# A nanobody interface with a DUF3293 protein

## The starting design

The starting design is a 121-residue nanobody set against a DUF3293 domain-containing protein from Novimethylophilus kurashikiensis.

Target sequence: MFLPEYTVSVRIDEPARTLDDWLIRHSHKTWAFISAYNPLSQPLGDEENRHRHQQLIERVESRQQSWYEGMGRPDRNDWKPEYGLFLPGIAKRDALALAKRFQQIALVFSQRGQPPQLIYTGLSKQEA

Starting nanobody: QVQLVESGGGLVQAGGSLRLSCAASGYTVDDYINGWFRQAPGKEREGVAAMIAGFGIELYADSVKGRFTISRDKGKNTVYLQMDSLKPEDTATYYCAAVSATSTSDEFDHWGQGTQVTVSS

Predicted complex (target, then binder):
Amino acid sequence: MFLPEYTVSVRIDEPARTLDDWLIRHSHKTWAFISAYNPLSQPLGDEENRHRHQQLIERVESRQQSWYEGMGRPDRNDWKPEYGLFLPGIAKRDALALAKRFQQIALVFSQRGQPPQLIYTGLSKQEA
Amino acid sequence: QVQLVESGGGLVQAGGSLRLSCAASGYTVDDYINGWFRQAPGKEREGVAAMIAGFGIELYADSVKGRFTISRDKGKNTVYLQMDSLKPEDTATYYCAAVSATSTSDEFDHWGQGTQVTVSS
């Protein structure tokens, strides 16, 4: 069963951008990567996770935050890939608040000239 | 000394698949941002896919989403681009590239020599 049908591109009206443009301009500057998947590390079905991903997109757009869709693929075989958003220029405080809003335990954050880091929101893992 | 060597290019029919490899030496792929770029004759070079160091983050150009997959093998220190459902417009020279995650440069530091991919209709 599909949730609301979306095109392959969620925001097809975005100005034309190449991956090269944001890689060169943003990848080694300040940015965050945040996924809305699996709140508090509790696995959800694909349908629910896609809905949460759309809610994350709507939230960042409502705050006029630039974003690019990416995919997080963990090394561990027991975790499925997760869609998320690459958020160039977002301040660390705002990135943490956004991740907390979507009940994420951690996010990836990078500052110019430093390696990206996994940073923790302070929320705890929920086990059933 | 950092070196990147691409392989796996060739001629393939539309709808076919190829896997490009980028063997890296002189650095550990997980410590870098690794990317694939392409340039068709008469066009500007464009980014195709990227993997952000150590976190398994993958980014794709809209034109290849769902068809191309970037990956790496830590043991072989090699980055891959799996290209499925190839179209004639994917015909280009493909380059792998890398930049340290701590670089302050506005450019990728290291580039391969390129491998030709030709997709016939």

Residues are numbered sequentially along each chain, not by an antibody scheme. All structures and binding effects here, however plausible, are computed predictions rather than measurements.

The nanobody's CDR2 loop lies along a target strand, with backbone hydrogen bonds from binder G56 and E58 to target R73 and M71. Binder I52, F55, I57 and L59 cover the neighboring hydrophobic surface, while F37, A50 and F108 meet L23 on a target helix. CDR3 reaches the target loops around K29 and P116.

Each trial alters the template, meaning the best design so far. Swaps always refer to binder residues.

## CDR2 and CDR3 contacts

Trial 1 makes the swaps A50Y/T104W. Binder A50 rests against target L23, and T104 touches target R112 and hydrogen-bonds to it through the backbone. Per the model, binding moves sharply downward relative to the template. The variant has no reliable placement on the target. Either large ring could crowd the interface, and the trial does not separate them.

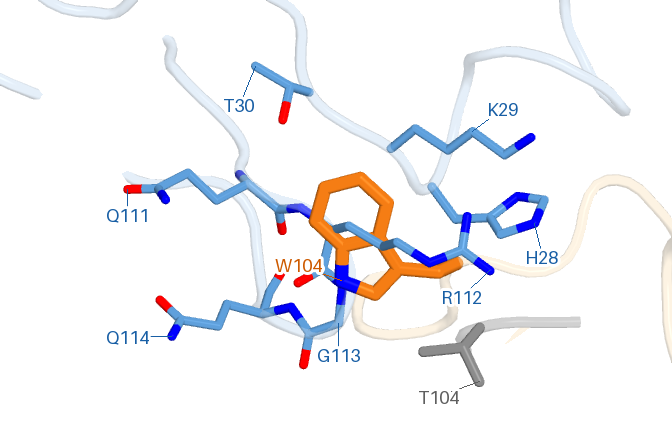
T104W, laid onto the template's pose near target K29, R112 and Q114, with the old side chain gray, the new one orange and target residues blue. These views use one predicted model apiece and draw its polar contacts as dashes; the description keeps to bonds found in a majority of the models.

In trial 2, the swaps are F55L/I57V. Binder F55 covers target V108, P116, Q117 and L118, and I57 contacts target F33 and V108. The pair is predicted to worsen binding greatly, and the docking becomes uncertain. Both replacements are smaller, so together they may underfill this hydrophobic patch.

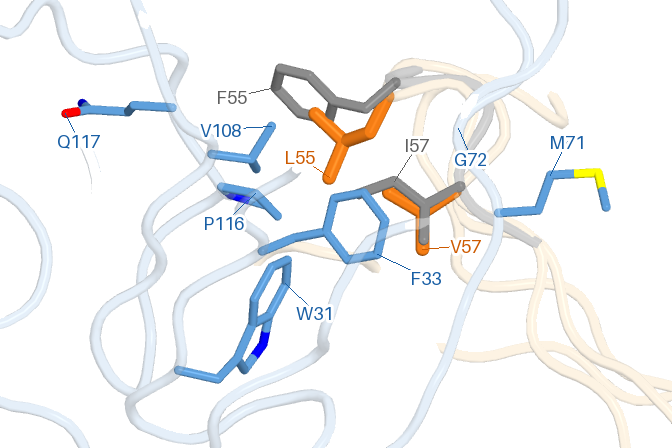
F55L/I57V, laid onto the template's pose beside target F33, V108 and P116.

Trial 3 introduces G56F where the binder's backbone pairs with that of target R73. After this swap, the binder is expected to hold the target far more loosely than the template does. No dependable pose emerges. A rigid aromatic ring may be hard to accommodate along this polar strand edge.

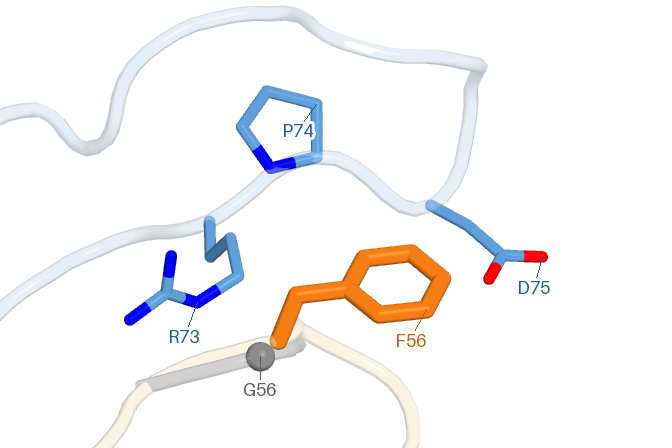
G56F beside target R73, P74 and D75.

Trial 4, F108Y, adds a hydroxyl to the binder ring that leans on target L23. With it in place, predicted binding falls steeply, and the model cannot settle on an arrangement. The hydroxyl plausibly adds length and polarity where there is little room for either.

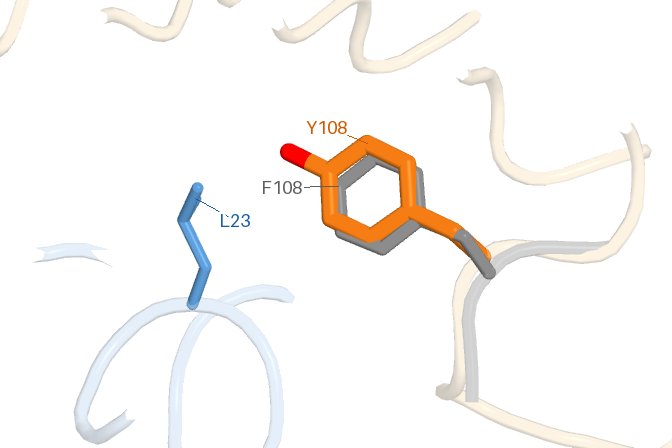
F108Y, laid onto the template's pose next to target L23.

Trial 5 returns to the backbone partner of target R73 with G56E. Modelled binding is preserved at about the same level, and the template stays. E56 keeps the backbone bond and lays its side chain against R73. Elsewhere, binder F37 and F108 gain contact with target I24, and Y60 with target M71. Glycine thus appears dispensable, and a flexible acid probably suits the neighboring arginine better than phenylalanine does.

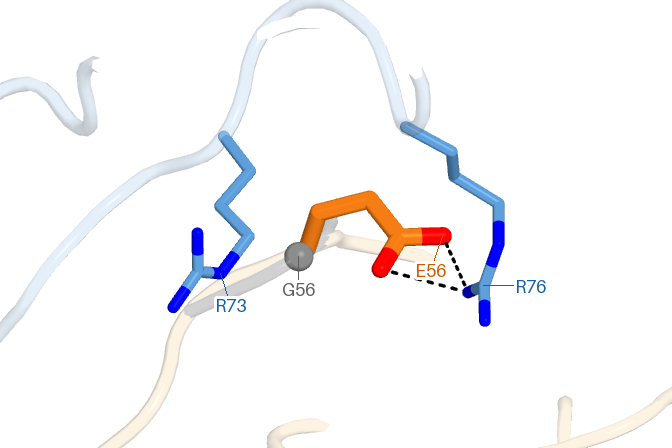
G56E with target R73 and R76.

Trial 6 applies D106G to the binder aspartate that forms a salt bridge with target K29. The computed verdict is a severely impaired binder, without a trustworthy pose. Glycine removes the charge and may also loosen CDR3, either of which could explain the loss.

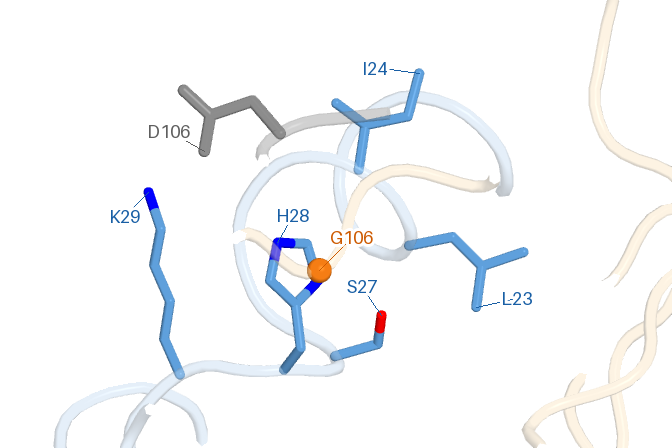
D106G, laid onto the template's pose near target S27, H28 and K29.

## The target's loops and the W31 surface

Trial 7 combines A101Y/E107S. Binder A101 touches target P116, while E107 has no steady partner. Per the model, binding moves upward, and this variant becomes the template. Y101 spans target P115 and P116, binder T102 gives up its contact with P115, and S107 only grazes target I24 and H28. Aromatic rings stack well on prolines, which offers a likely reason, but removing the glutamate may also contribute.

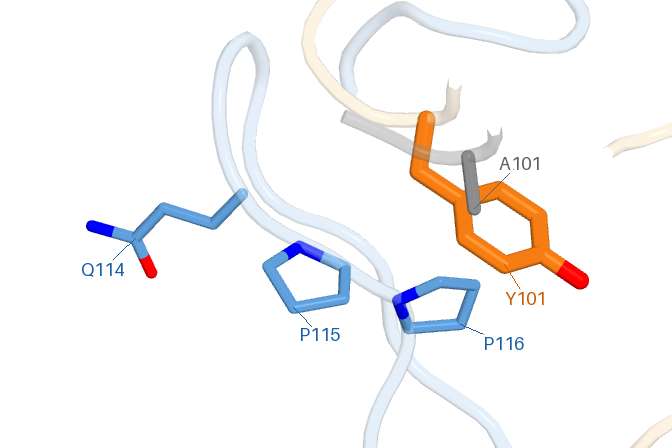
A101Y with target Q114, P115 and P116.

Trial 8 is I52L, at a binder residue that sits against target W31. This swap is predicted to weaken binding drastically, leaving the complex ill-defined. The two side chains have the same size and similar hydrophobicity, so the position of the branch probably matters to the fit.

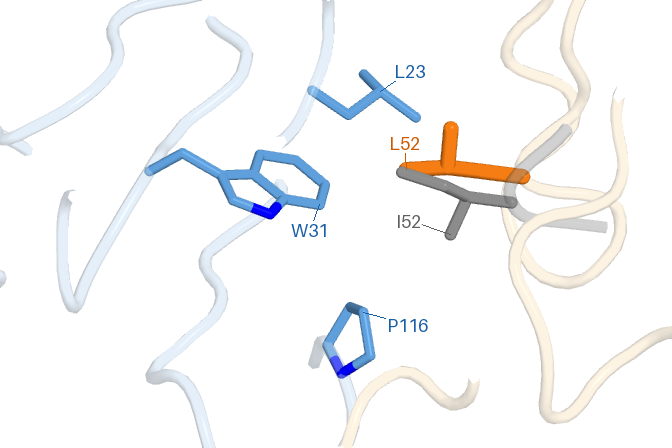
I52L among target L23, W31 and P116.

Trial 9, D106E, lengthens the binder acid paired with target K29. The variant is expected to hold the target about as tightly as the template does, and it is not carried forward. E106 keeps that salt bridge and also reaches target R112, with no clear net gain. Set beside D106G, this suggests that the charge matters more than the exact length.

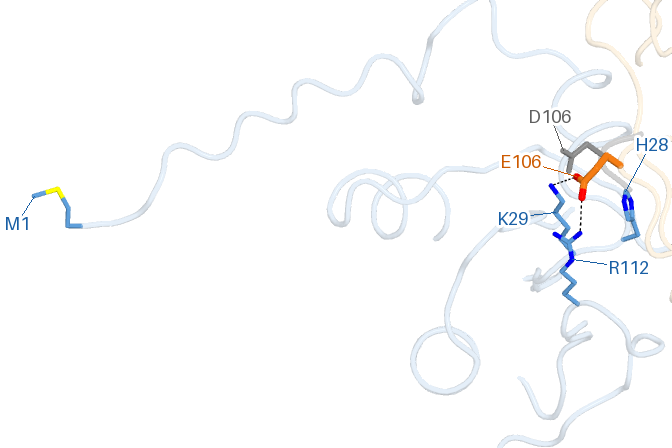
D106E with target H28, K29 and R112.

Trial 10 pairs I52L/S100G. Binder I52 contacts target W31, and S100 just brushes target H28. With both swaps in place, predicted binding falls far below the template's, and no pose is well supported. I52L alone gives a similar result, so the effect of S100G remains unknown.

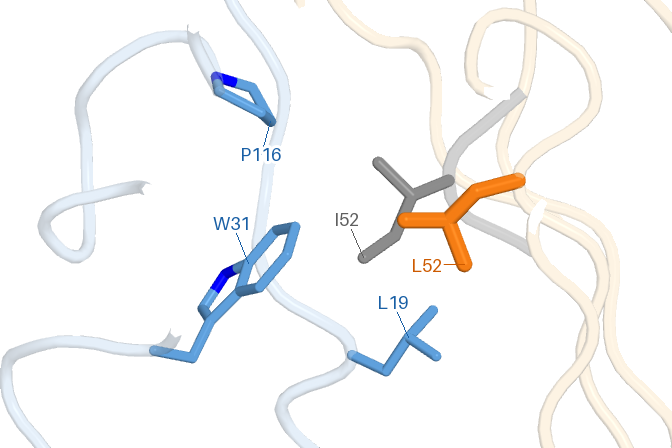
I52L near target L19, W31 and P116.

Trial 11 brings in A50S/T102L. Binder A50 faces target L23, and T102 lies along target G113 and Q114. Modelled binding is heavily impaired, and the binder's position is unresolved. Serine puts a hydroxyl against a nonpolar surface, while leucine brings nonpolar bulk to a polar loop. Either could be responsible.

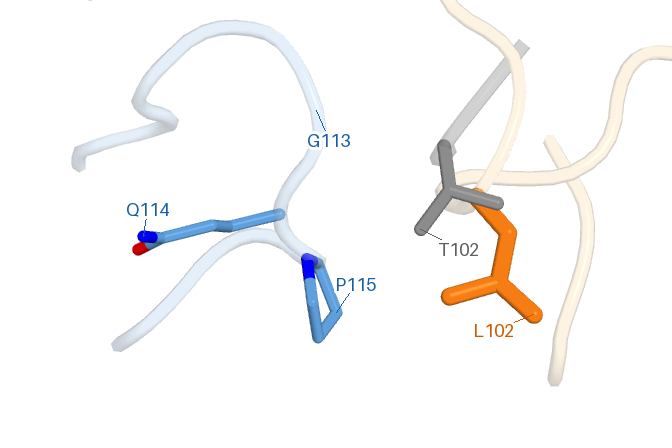
T102L, laid onto the template's pose by target G113, Q114 and P115.

## The helix around L23

Trial 12 applies F108V to the binder ring resting on target L23. The computed verdict is a greatly improved binder, which becomes the template. Binder V108 itself makes only glancing contact with target I24. However, binder I33 gains contact with target W22 and L23, and A50 shifts from L23 to target L19. The smaller side chain probably lets the helix settle more closely against the nanobody, a reading that also fits the result for the larger tyrosine.

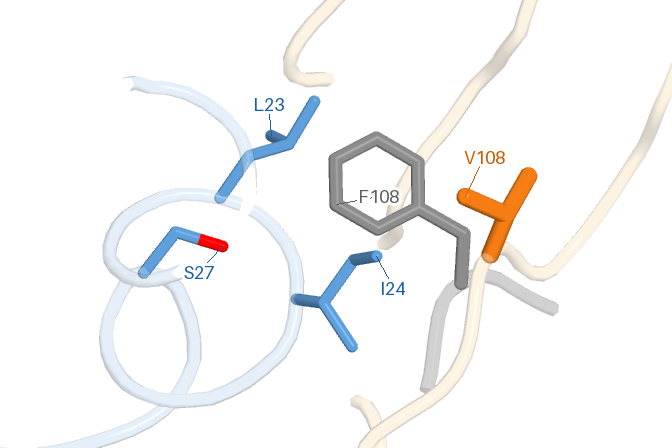
F108V beside target L23, I24 and S27.

In trial 13, A50R replaces the binder methyl group that now meets target L19. Per the model, binding moves steeply downward, with no credible docking. A long, charged side chain is probably a poor fit against this hydrophobic helix face. The earlier tyrosine and serine variants agree with a preference for a small nonpolar residue, although each carried a second swap.

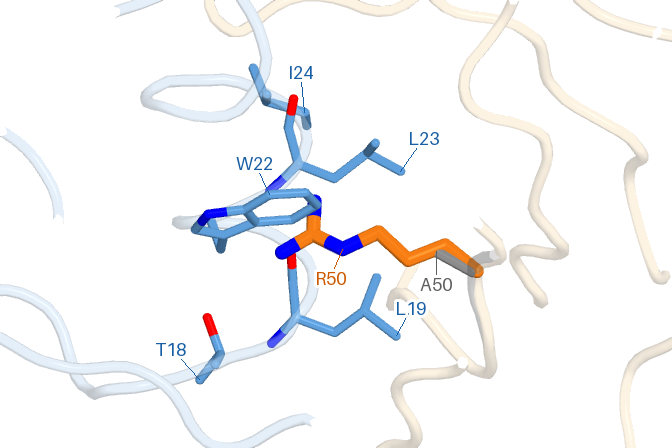
A50R, laid onto the template's pose near target L19, W22 and L23.

## The patch around P116

Trial 14, Y101A/S107E, restores the starting residues at these positions while keeping binder V108. Binder Y101 covers target P115 and P116, and S107 lightly touches target I24. The reversal is predicted to worsen binding greatly. A101 reaches only P116, and E107 has no stable contact. Binder A50 returns from target L19 to L23, and D106 loses touch with target R25. Binder T102 regains target P115 and T104 bonds to target R112, evidently without compensating. The Y101/S107 pair therefore seems to matter alongside V108, though its members are still not separated.

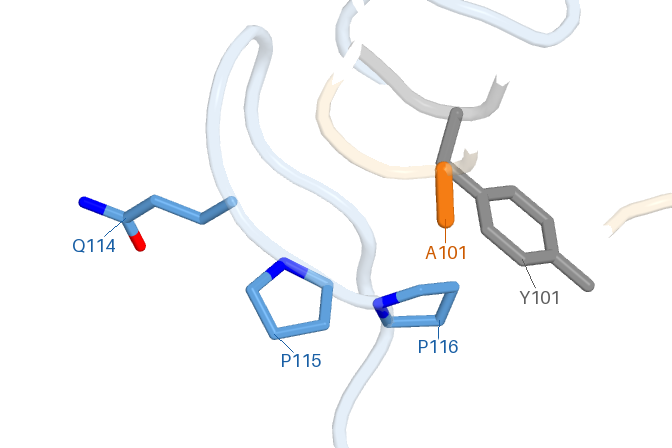
Y101A with target Q114, P115 and P116.

Trial 15 makes the swaps F55Y/S107D. Binder F55 lies over target V108 and P116 through L118, and S107 skims target I24. The variant is expected to hold the target more loosely than the template does. Y55 keeps the ring's contacts and adds a hydrogen bond to the backbone of P116, while D107 still skims I24. Binder A50 slips from target L19 to L23, and T102 loses target Q114. The new bond may not repay the cost of burying a hydroxyl, or the acid at 107 may disturb how the helix sits.

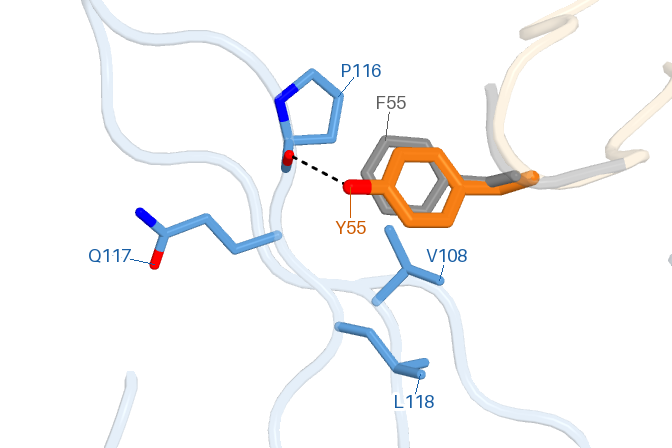
F55Y against target V108, P116, Q117 and L118.

Trial 16 joins F55W/T102H. Binder F55 occupies that same patch, and T102 contacts target G113 and Q114. With these swaps in place, predicted binding falls, so the template stays. W55 meets the same target residues as phenylalanine, and H102 trades the threonine's packing for a hydrogen bond to the backbone of G113. These contacts do not clearly explain the decline or assign it to either swap.

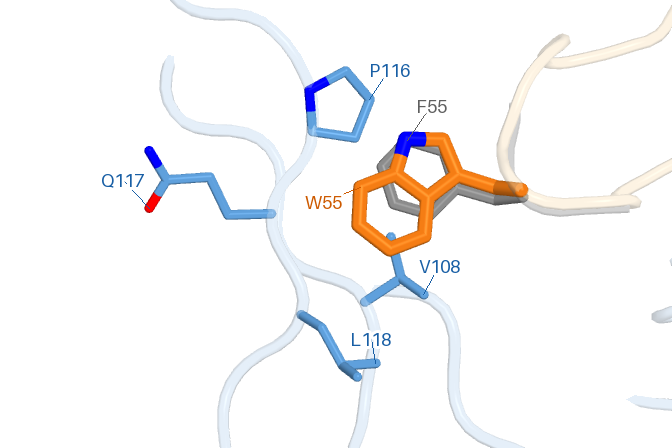
F55W against target V108, P116, Q117 and L118.

## The interface as a whole

The best design overall is the trial 12 variant, carrying A101Y/E107S/F108V. It has a confidently modelled interface and is predicted to bind far better than the start.

Final nanobody: QVQLVESGGGLVQAGGSLRLSCAASGYTVDDYINGWFRQAPGKEREGVAAMIAGFGIELYADSVKGRFTISRDKGKNTVYLQMDSLKPEDTATYYCAAVSYTSTSDSVDHWGQGTQVTVSS

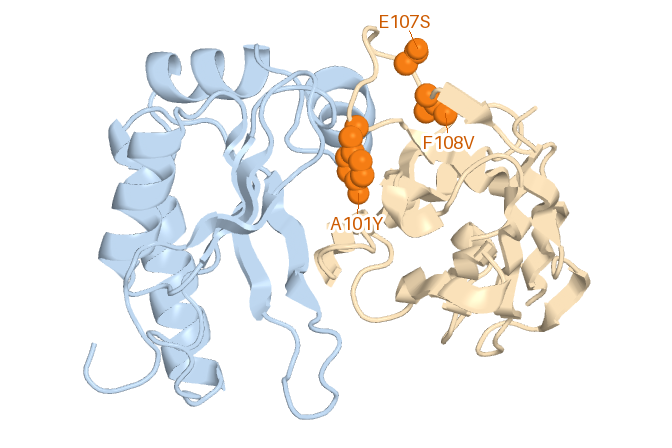
The final complex, with the target pale blue, the binder pale orange and the side chains that differ from the start shown as orange spheres.

The predictions favor a close hydrophobic fit along CDR2. Binder I52 sits against target W22, W31 and F86, and even leucine substitutes poorly. Binder F55 and I57 cover the surface around target V108, with L59 beside target L19, W22 and F86. No variant that alters F55 matches its template, although each includes another swap. Binder positions 56 and 58 pair with the target's strand backbone, and 56 accepts glycine or glutamate but not phenylalanine. The salt bridges from binder E58 to target R73 and from binder K65 to target E69 persist, but are untested.

At the target's helix, the predictions favor small nonpolar side chains, alanine at binder position 50 and valine at 108, with binder I33 and F37 against target L23. In CDR3, they favor an acid at 106 for target K29, and tyrosine at 101 over the target's prolines together with serine at 107. The main things to avoid are bulk or charge facing the helix, loss of the acid at 106, and the assumption that an extra hydrogen bond or salt bridge will improve predicted binding.